Mutating a minibinder against a DUF7344 domain-containing protein from Halobacteriales

Target sequence: MDLDEVLRAISNRERRFALYYLRERGSSSVERLADVVGTWLAVEDGTAPVDVEERDRLFRALRETHLPELSELGLVDYDPGAGDVSLVPPCGVVDPLLETTAALEQARRVPPSAEAAAARNDDAL

Starting minibinder: NASFWFLTMRVLADAFSYEVLRKLTEEEILKREEEVVERLREMAREMGIPEEEVEREIRAFPNYIRKYLERKQ

In silico complex, binder last:
């Protein structure tokens, strides 16, 4: 697996947040992963908690696209029959990249006070 | 620190996912929020995380909870 493939694989935000969680927990059901990633993204974006429709969309995206592709790249062990996924212990390239992207996610986070100030913005668009 | 961010998000997801929140009353949610915030501050102190970083990381979820409660109405 080369650097270009890894960078393309993690260019998707839902995939990065799934990998962040698996890096912390080691494994998860796909249902739990969808719930966690949906919650995490909503908190980071300062939006309301995802509803059942958005959770189900994320579950389908993980099951049908994200996890199969991450598994093909050797980043996760995905068992679609059981609905379970685990992180493949990372090699020297992937782990530092995820640490870097996680730091950048934190640096670009919109603070709650900035969100309140944005709400005062009477933008018709 | 990235390690604290990962733990904070896991704790938030465990405590405040939509599936968890929809089973609780407003009173239970607010009490749970207080407990989670204190737990995270304790963990941060044990890890030596600067107070400024801790407050930045946990500041987001009162807003998240408020938005949930507004929509539930």
């Amino acid at each position: 697996m080369d650097l270009d493939e890894v960078l393309r694989a993690i260019s998707n935000r839902e995939r990065r947040f799934a990998l962040y969680y698996l890096r912390e927990r080691g494994s998860s059901s796909v249902e739990r992963l969808a719930d966690v990633v949906g919650t995490w993204l909503a908190v980071e974006d300062g939006t309301a908690p995802v509803d059942v429709e958005e959770r189900d969309r994320l579950f389908r995206a993980l099951r049908e696209t994200h996890l199969p592709e991450l598994s093909e790249l050797g980043l996760v062990d995905y068992d679609p029959g059981a609905g379970d996924v685990s992180l493949v212990p990372p090699c020297g390239v992937v782990d530092p990249l995820l640490e870097t992207t996680a730091a950048l996610e934190q640096a670009r986070r919109v603070p709650p006070s900035a969100e309140a100030a944005a709400a005062r913005n009477d933008d018709a668009l | 620190n990235a390690s604290f961010w990962f733990l904070t998000m896991r704790v938030l997801a465990d405590a405040f996912s939509y599936e968890v929140l929809r089973k609780l009353t407003e009173e239970e949610i607010l009490k749970r929020e207080e407990e989670v915030v204190e737990r995270l501050r304790e963990m941060a102190r044990e890890m030596g995380i600067p107070e400024e970083e801790v407050e930045r990381e946990i500041r987001a979820f009162p807003n998240y909870i408020r938005k949930y409660l507004e929509r539930k109405q």

All structures and effects on binding described here are computed, not measured, and reflect how a structure prediction model judges the interface.

Mutant 1. Y to H at position 64, in the binder's fourth helix, ranks level with the starting sequence, which remains the working design. The tyrosine lies against target T39, A42, V43 and P49. The smaller histidine keeps only V43 and P49, while binder L12 picks up T39 and binder E57 loses its hydrogen bond to target Q106. The patch apparently tolerates a smaller ring.

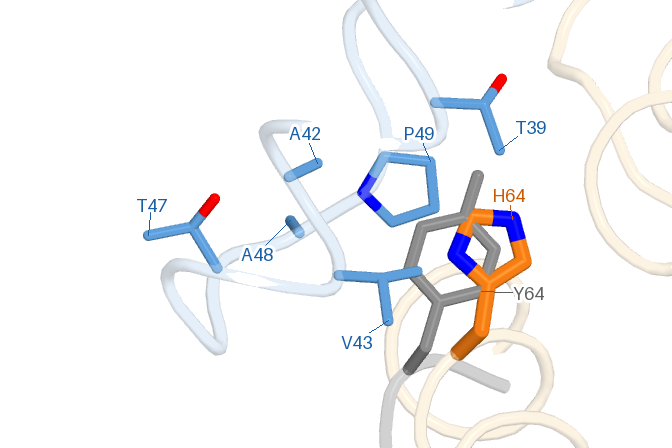
Y to H at binder position 64 near target T39, A42, V43 and P49, with the old side chain gray, the new one orange and target residues blue. These views use one predicted model apiece and draw its polar contacts as dashes; the description keeps to bonds found in a majority of the models.

Mutant 2. R to K at position 71, near the end of the same helix, leaves predicted binding essentially unchanged and is set aside. Arginine donates a hydrogen bond to the backbone of target P49, whereas lysine only grazes P49 and D51. That bond seems dispensable, at least when the positive charge stays.

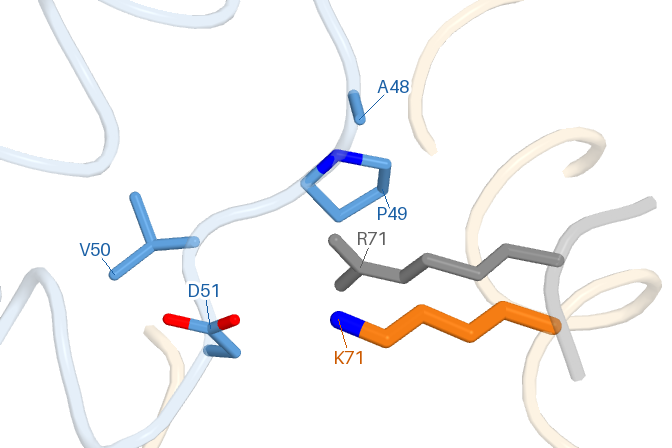
R to K at binder position 71, beside target A48, P49, V50 and D51.

Mutant 3. R to N at position 10, in the first helix, makes no real difference to the ranking and is not kept. Arginine rests against target E24 and R25, close to the like charge of the latter. Neutral asparagine instead accepts a hydrogen bond from R25 and touches target Y21. Any relief from repulsion may be offset by losing the E24 contact and the bond from binder E57 to target Q106.

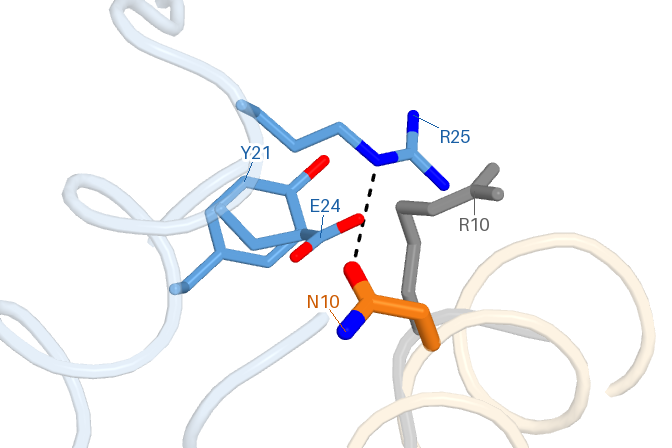
R to N at binder position 10, with target Y21, E24 and R25.

Mutant 4. With R to Q at position 71, the binder is about as likely to bind, by the model, and arginine stays. Glutamine gives up the hydrogen bond to target P49 and merely brushes A48 and P49, while binder N63 gains contact with target P112. The positive charge here therefore looks dispensable too.

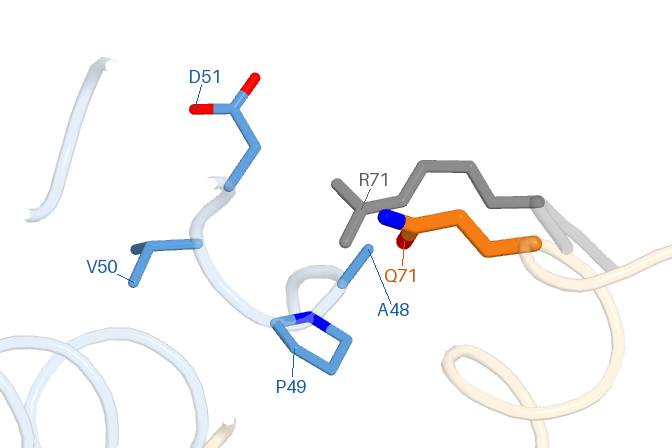
R to Q at binder position 71, next to target residues A48 through D51.

Mutant 5. S to V at position 17, in the loop between the first two helices, ranks far worse and is rejected. The serine hydroxyl forms a hydrogen bond with target D35. Valine cannot donate that bond, and it brings a branched, nonpolar group toward a carboxylate. This is a plausible cause, but the model cannot place the mutant reliably, so its contacts are unknown.

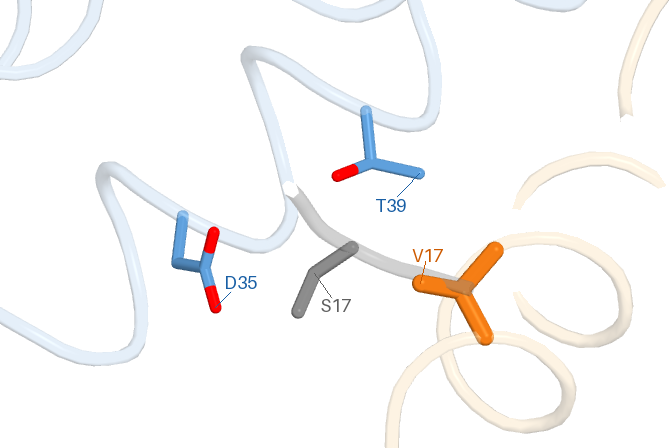
S to V at binder position 17 near target D35 and T39, with the mutant laid onto the earlier design's pose.

Mutant 6. A to S at position 2, at the start of the first helix, is predicted to bind much as before, so alanine remains. Alanine only skims target Q106, and serine forms a hydrogen bond to it. Binder E57 meanwhile loses its own bond to Q106, suggesting an exchange of partners with no net benefit.

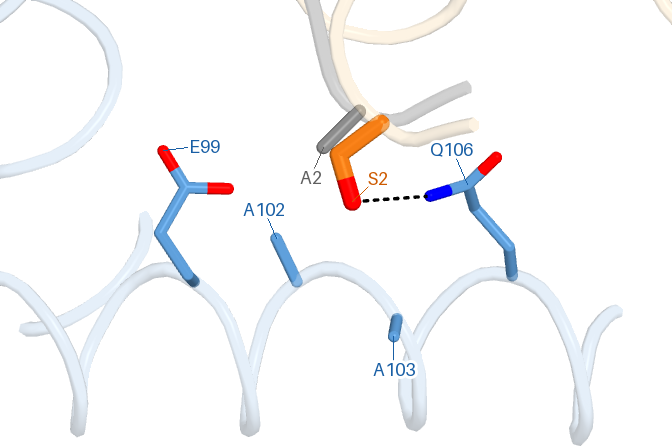
A to S at binder position 2, with target E99, A102, A103 and Q106.

Mutant 7. S to F at position 17 is predicted to destabilize the complex severely and is discarded. Again no trustworthy arrangement of the two chains emerges. Like valine, phenylalanine is larger than serine and has no hydroxyl to offer target D35, so crowding, lost polarity or both could be responsible.

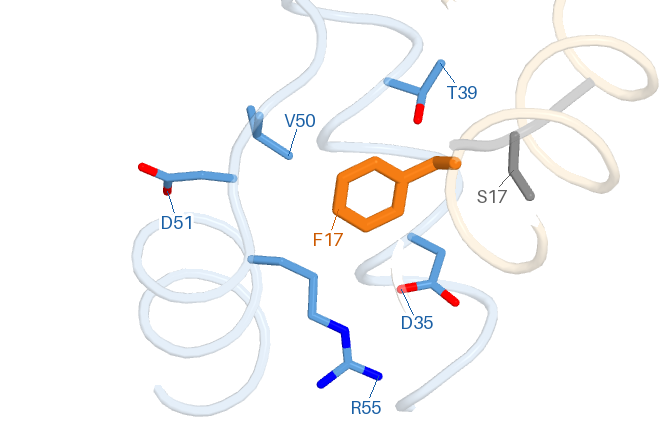
S to F at binder position 17, among target D35, T39, V50, D51 and R55.

Mutant 8. R to Y at position 71 ranks alongside the working design and does not replace it. The hydrogen bond to the backbone of target P49 disappears, and the ring makes only glancing contact with D51. Binder W5 also loses its packing against target E44. With basic, neutral polar and aromatic replacements all tolerated, position 71 appears peripheral.

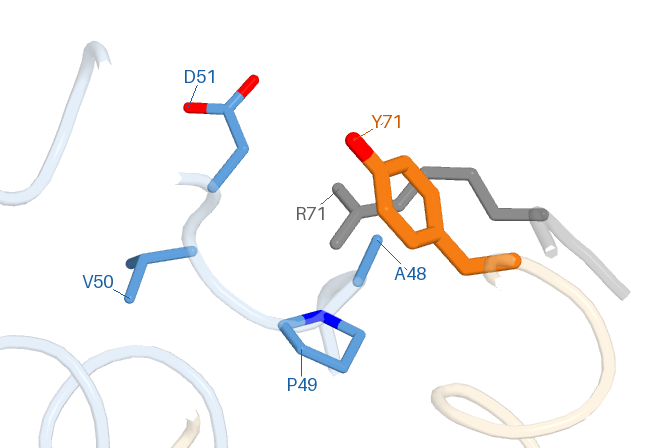
R to Y at binder position 71, alongside target A48, P49, V50 and D51.

Mutant 9. E to K at position 19, in the second helix, has little effect on predicted binding and is not adopted. Glutamate lies against target D35, which lysine scarcely reaches despite its complementary charge. Binder F6 loses contact with target A102, and the hydrogen bonds from binder S17 to target D35 and binder E57 to target Q106 lapse. The contacts do not explain why these losses cost so little.

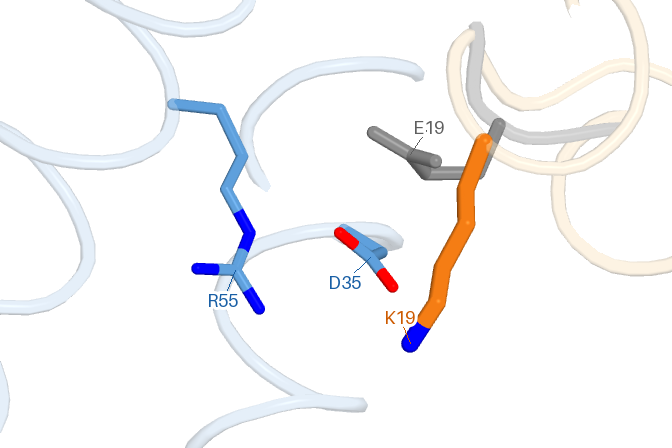
E to K at binder position 19, with target D35 and R55.

Mutant 10. N to H at position 1 is predicted neither to stabilize nor to destabilize the complex, and the working design stands. The terminal asparagine just grazes target Q106, while histidine finds no lasting partner. Elsewhere, binder L12 gains target T39 and binder Y64 loses target A42. A side chain at a free chain end probably has little influence.

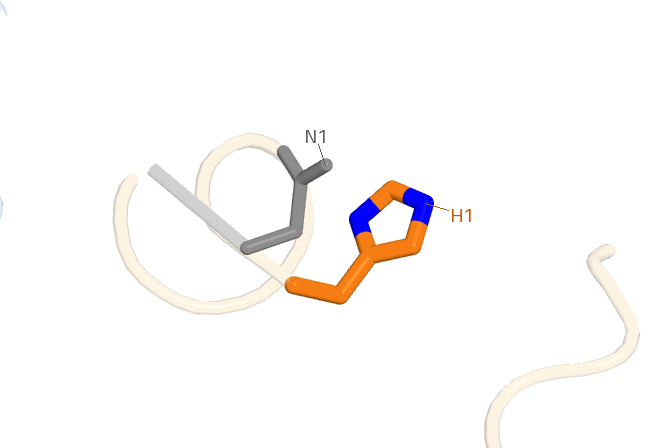
N to H at binder position 1, where no target residue is close enough to be drawn.

Mutant 11. R to Y at position 59, in the fourth helix, leaves the ranking about where it is and is dropped. Arginine leans on target P112, whereas tyrosine makes only slight contact with A114. Binder L12 gains target T39, binder Y64 loses target A42, and binder E57 loses its bond to target Q106. The target's tail appears to contribute little through this position.

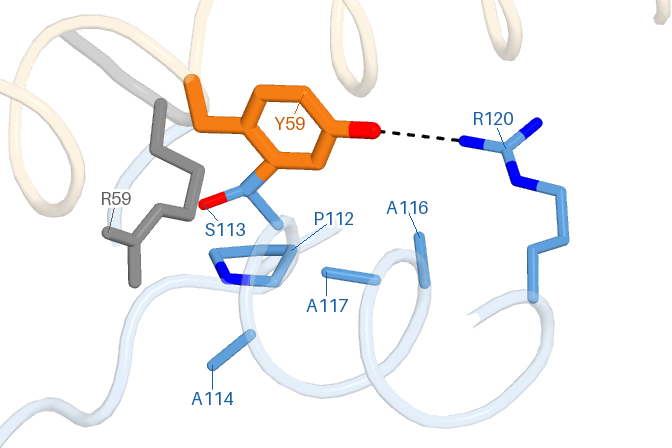
R to Y at binder position 59, near target P112, S113, A114 and R120.

Mutant 12. D to E at position 14, in the first helix, is predicted to bind much more tightly and becomes the working design. Aspartate forms a salt bridge with target R32. Glutamate keeps it, adds another with R25, hydrogen bonds to Y21 and lies against Y21 and V36. Nearby, binder A13 settles against target W40 and binder S17 against target D35. Since the charge is unchanged, the likely cause is reach: an extra methylene lets the carboxylate engage both arginines and the tyrosine hydroxyl.

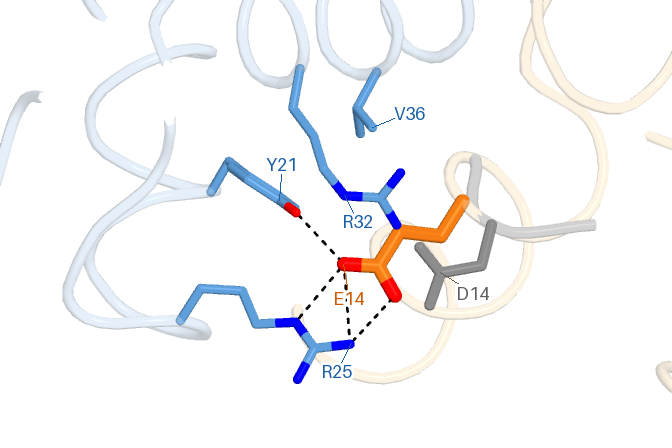
D to E at binder position 14, with target Y21, R25, R32 and V36.

Mutant 13. S to A at position 17, now alongside E14, is predicted to bind far more weakly, so serine stays. Alanine still touches target D35 but cannot hydrogen bond to it, and neighboring binder Y18 loses its contacts with target V50, D51 and V52. Alanine is smaller than serine, so bulk cannot explain every result here. All three replacements lack the hydroxyl, which may help position the loop and Y18. The bond to D35 is probably not the whole story, since mutant 9 loses it at little cost.

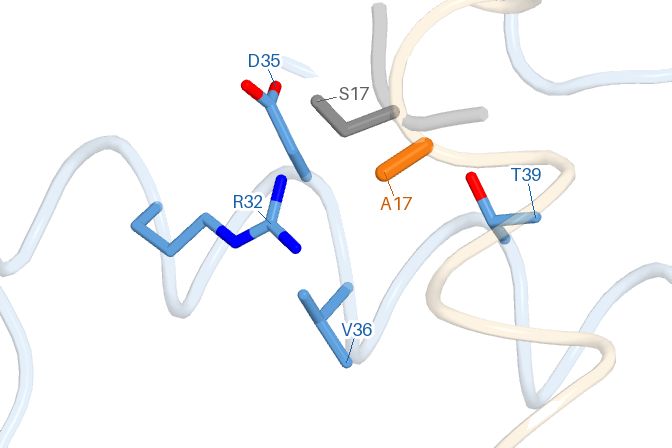
S to A at binder position 17, near target R32, D35, V36 and T39.

Mutant 14. F to V at position 6, in the first helix, ranks better and is carried forward with E14. Phenylalanine spreads across target Y20, R23, E24 and A102, whereas valine touches only E24. The ring may be an awkward fit beside these partly charged residues, but the contacts alone do not account for the gain.

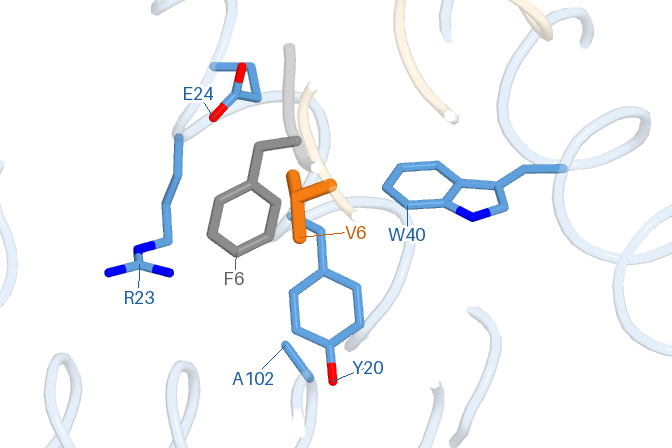
F to V at binder position 6, with target Y20, R23, E24, W40 and A102.

Mutant 15. N to Y at position 63, in the fourth helix, is about as likely to bind as the working design, by the model, and is left out. Asparagine has no persistent target partner at this stage, and tyrosine reaches target S113. As at position 59, an aromatic ring facing the target's tail brings no evident advantage.

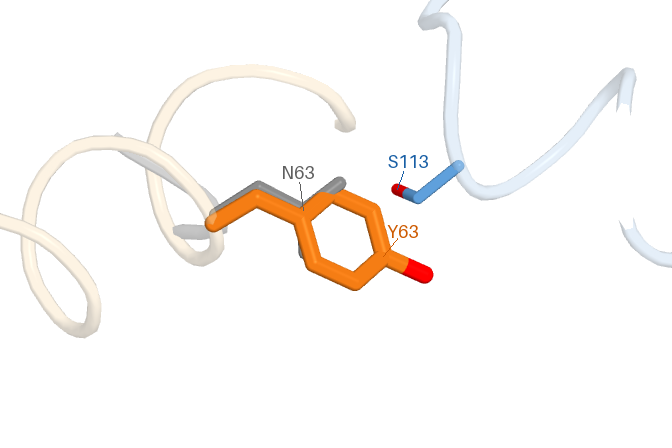
N to Y at binder position 63, beside target S113.

Mutant 16. L to V at position 12, in the first helix, is predicted to stabilize the complex and joins E14 and V6 in the working design. Leucine makes no consistent target contact, and valine only brushes target V43. The backbone of binder N1 gains a hydrogen bond to target Q106, while binder E14 loses contact with target V36 and binder F61 with target V43. The benefit may be indirect, through a small change in how the helix sits.

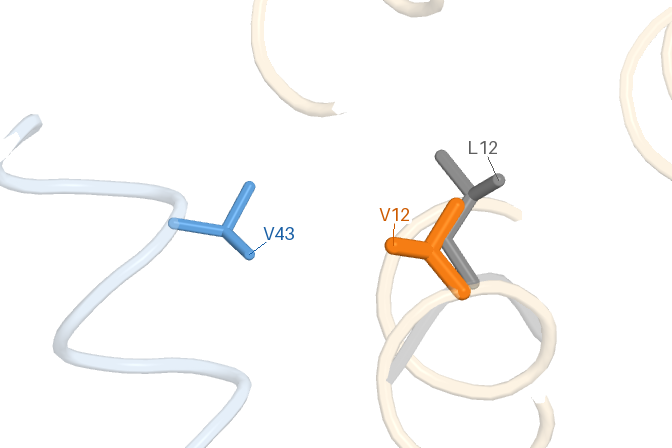
L to V at binder position 12, next to target V43.

The best design overall combines F to V at position 6, L to V at position 12 and D to E at position 14. It ranks far better than the start, and its modelled interface is confident.

Final minibinder: NASFWVLTMRVVAEAFSYEVLRKLTEEEILKREEEVVERLREMAREMGIPEEEVEREIRAFPNYIRKYLERKQ

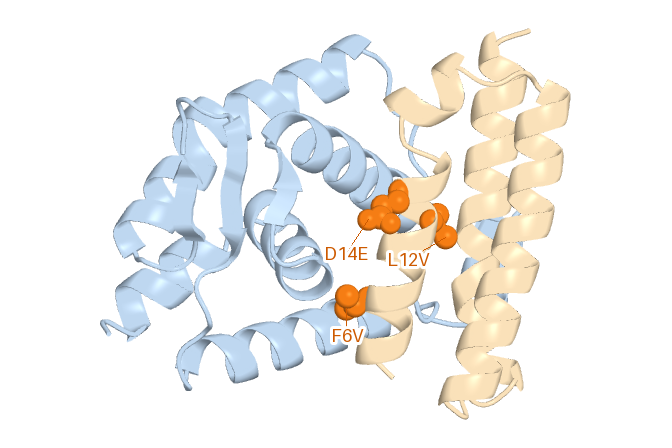
The final complex, with the target pale blue, the binder pale orange and the side chains that differ from the start as orange spheres.

For this target, the predictions favor a long acidic side chain at binder position 14 and a small hydroxyl at position 17. In the final model, E14 forms a salt bridge with target R25, hydrogen bonds to Y21 and lies against R32. S17 hydrogen bonds to target D35, as do the backbones of binder Y18 and E19. Valine is preferred to the larger starting residues at positions 6 and 12.

Much of the remaining modelled interface rests on residues whose alternatives are untested. Binder W5 lies among target F17, Y20, W40 and nearby residues and hydrogen bonds to E44. Nonpolar M9 and A13 cover target W40, aromatic Y18 rests on target V50 through V52, and acidic E57 pairs with target R109. Binder Y64 covers target V43 and P49, although histidine serves about as well.

The predictions argue most strongly against nonpolar replacements for S17, whether small or large, and against the shorter aspartate at position 14. The mutations tried at positions 1, 2, 10, 19, 59, 63 and 71 offer no clear gain, even where they add a hydrogen bond or a new contact.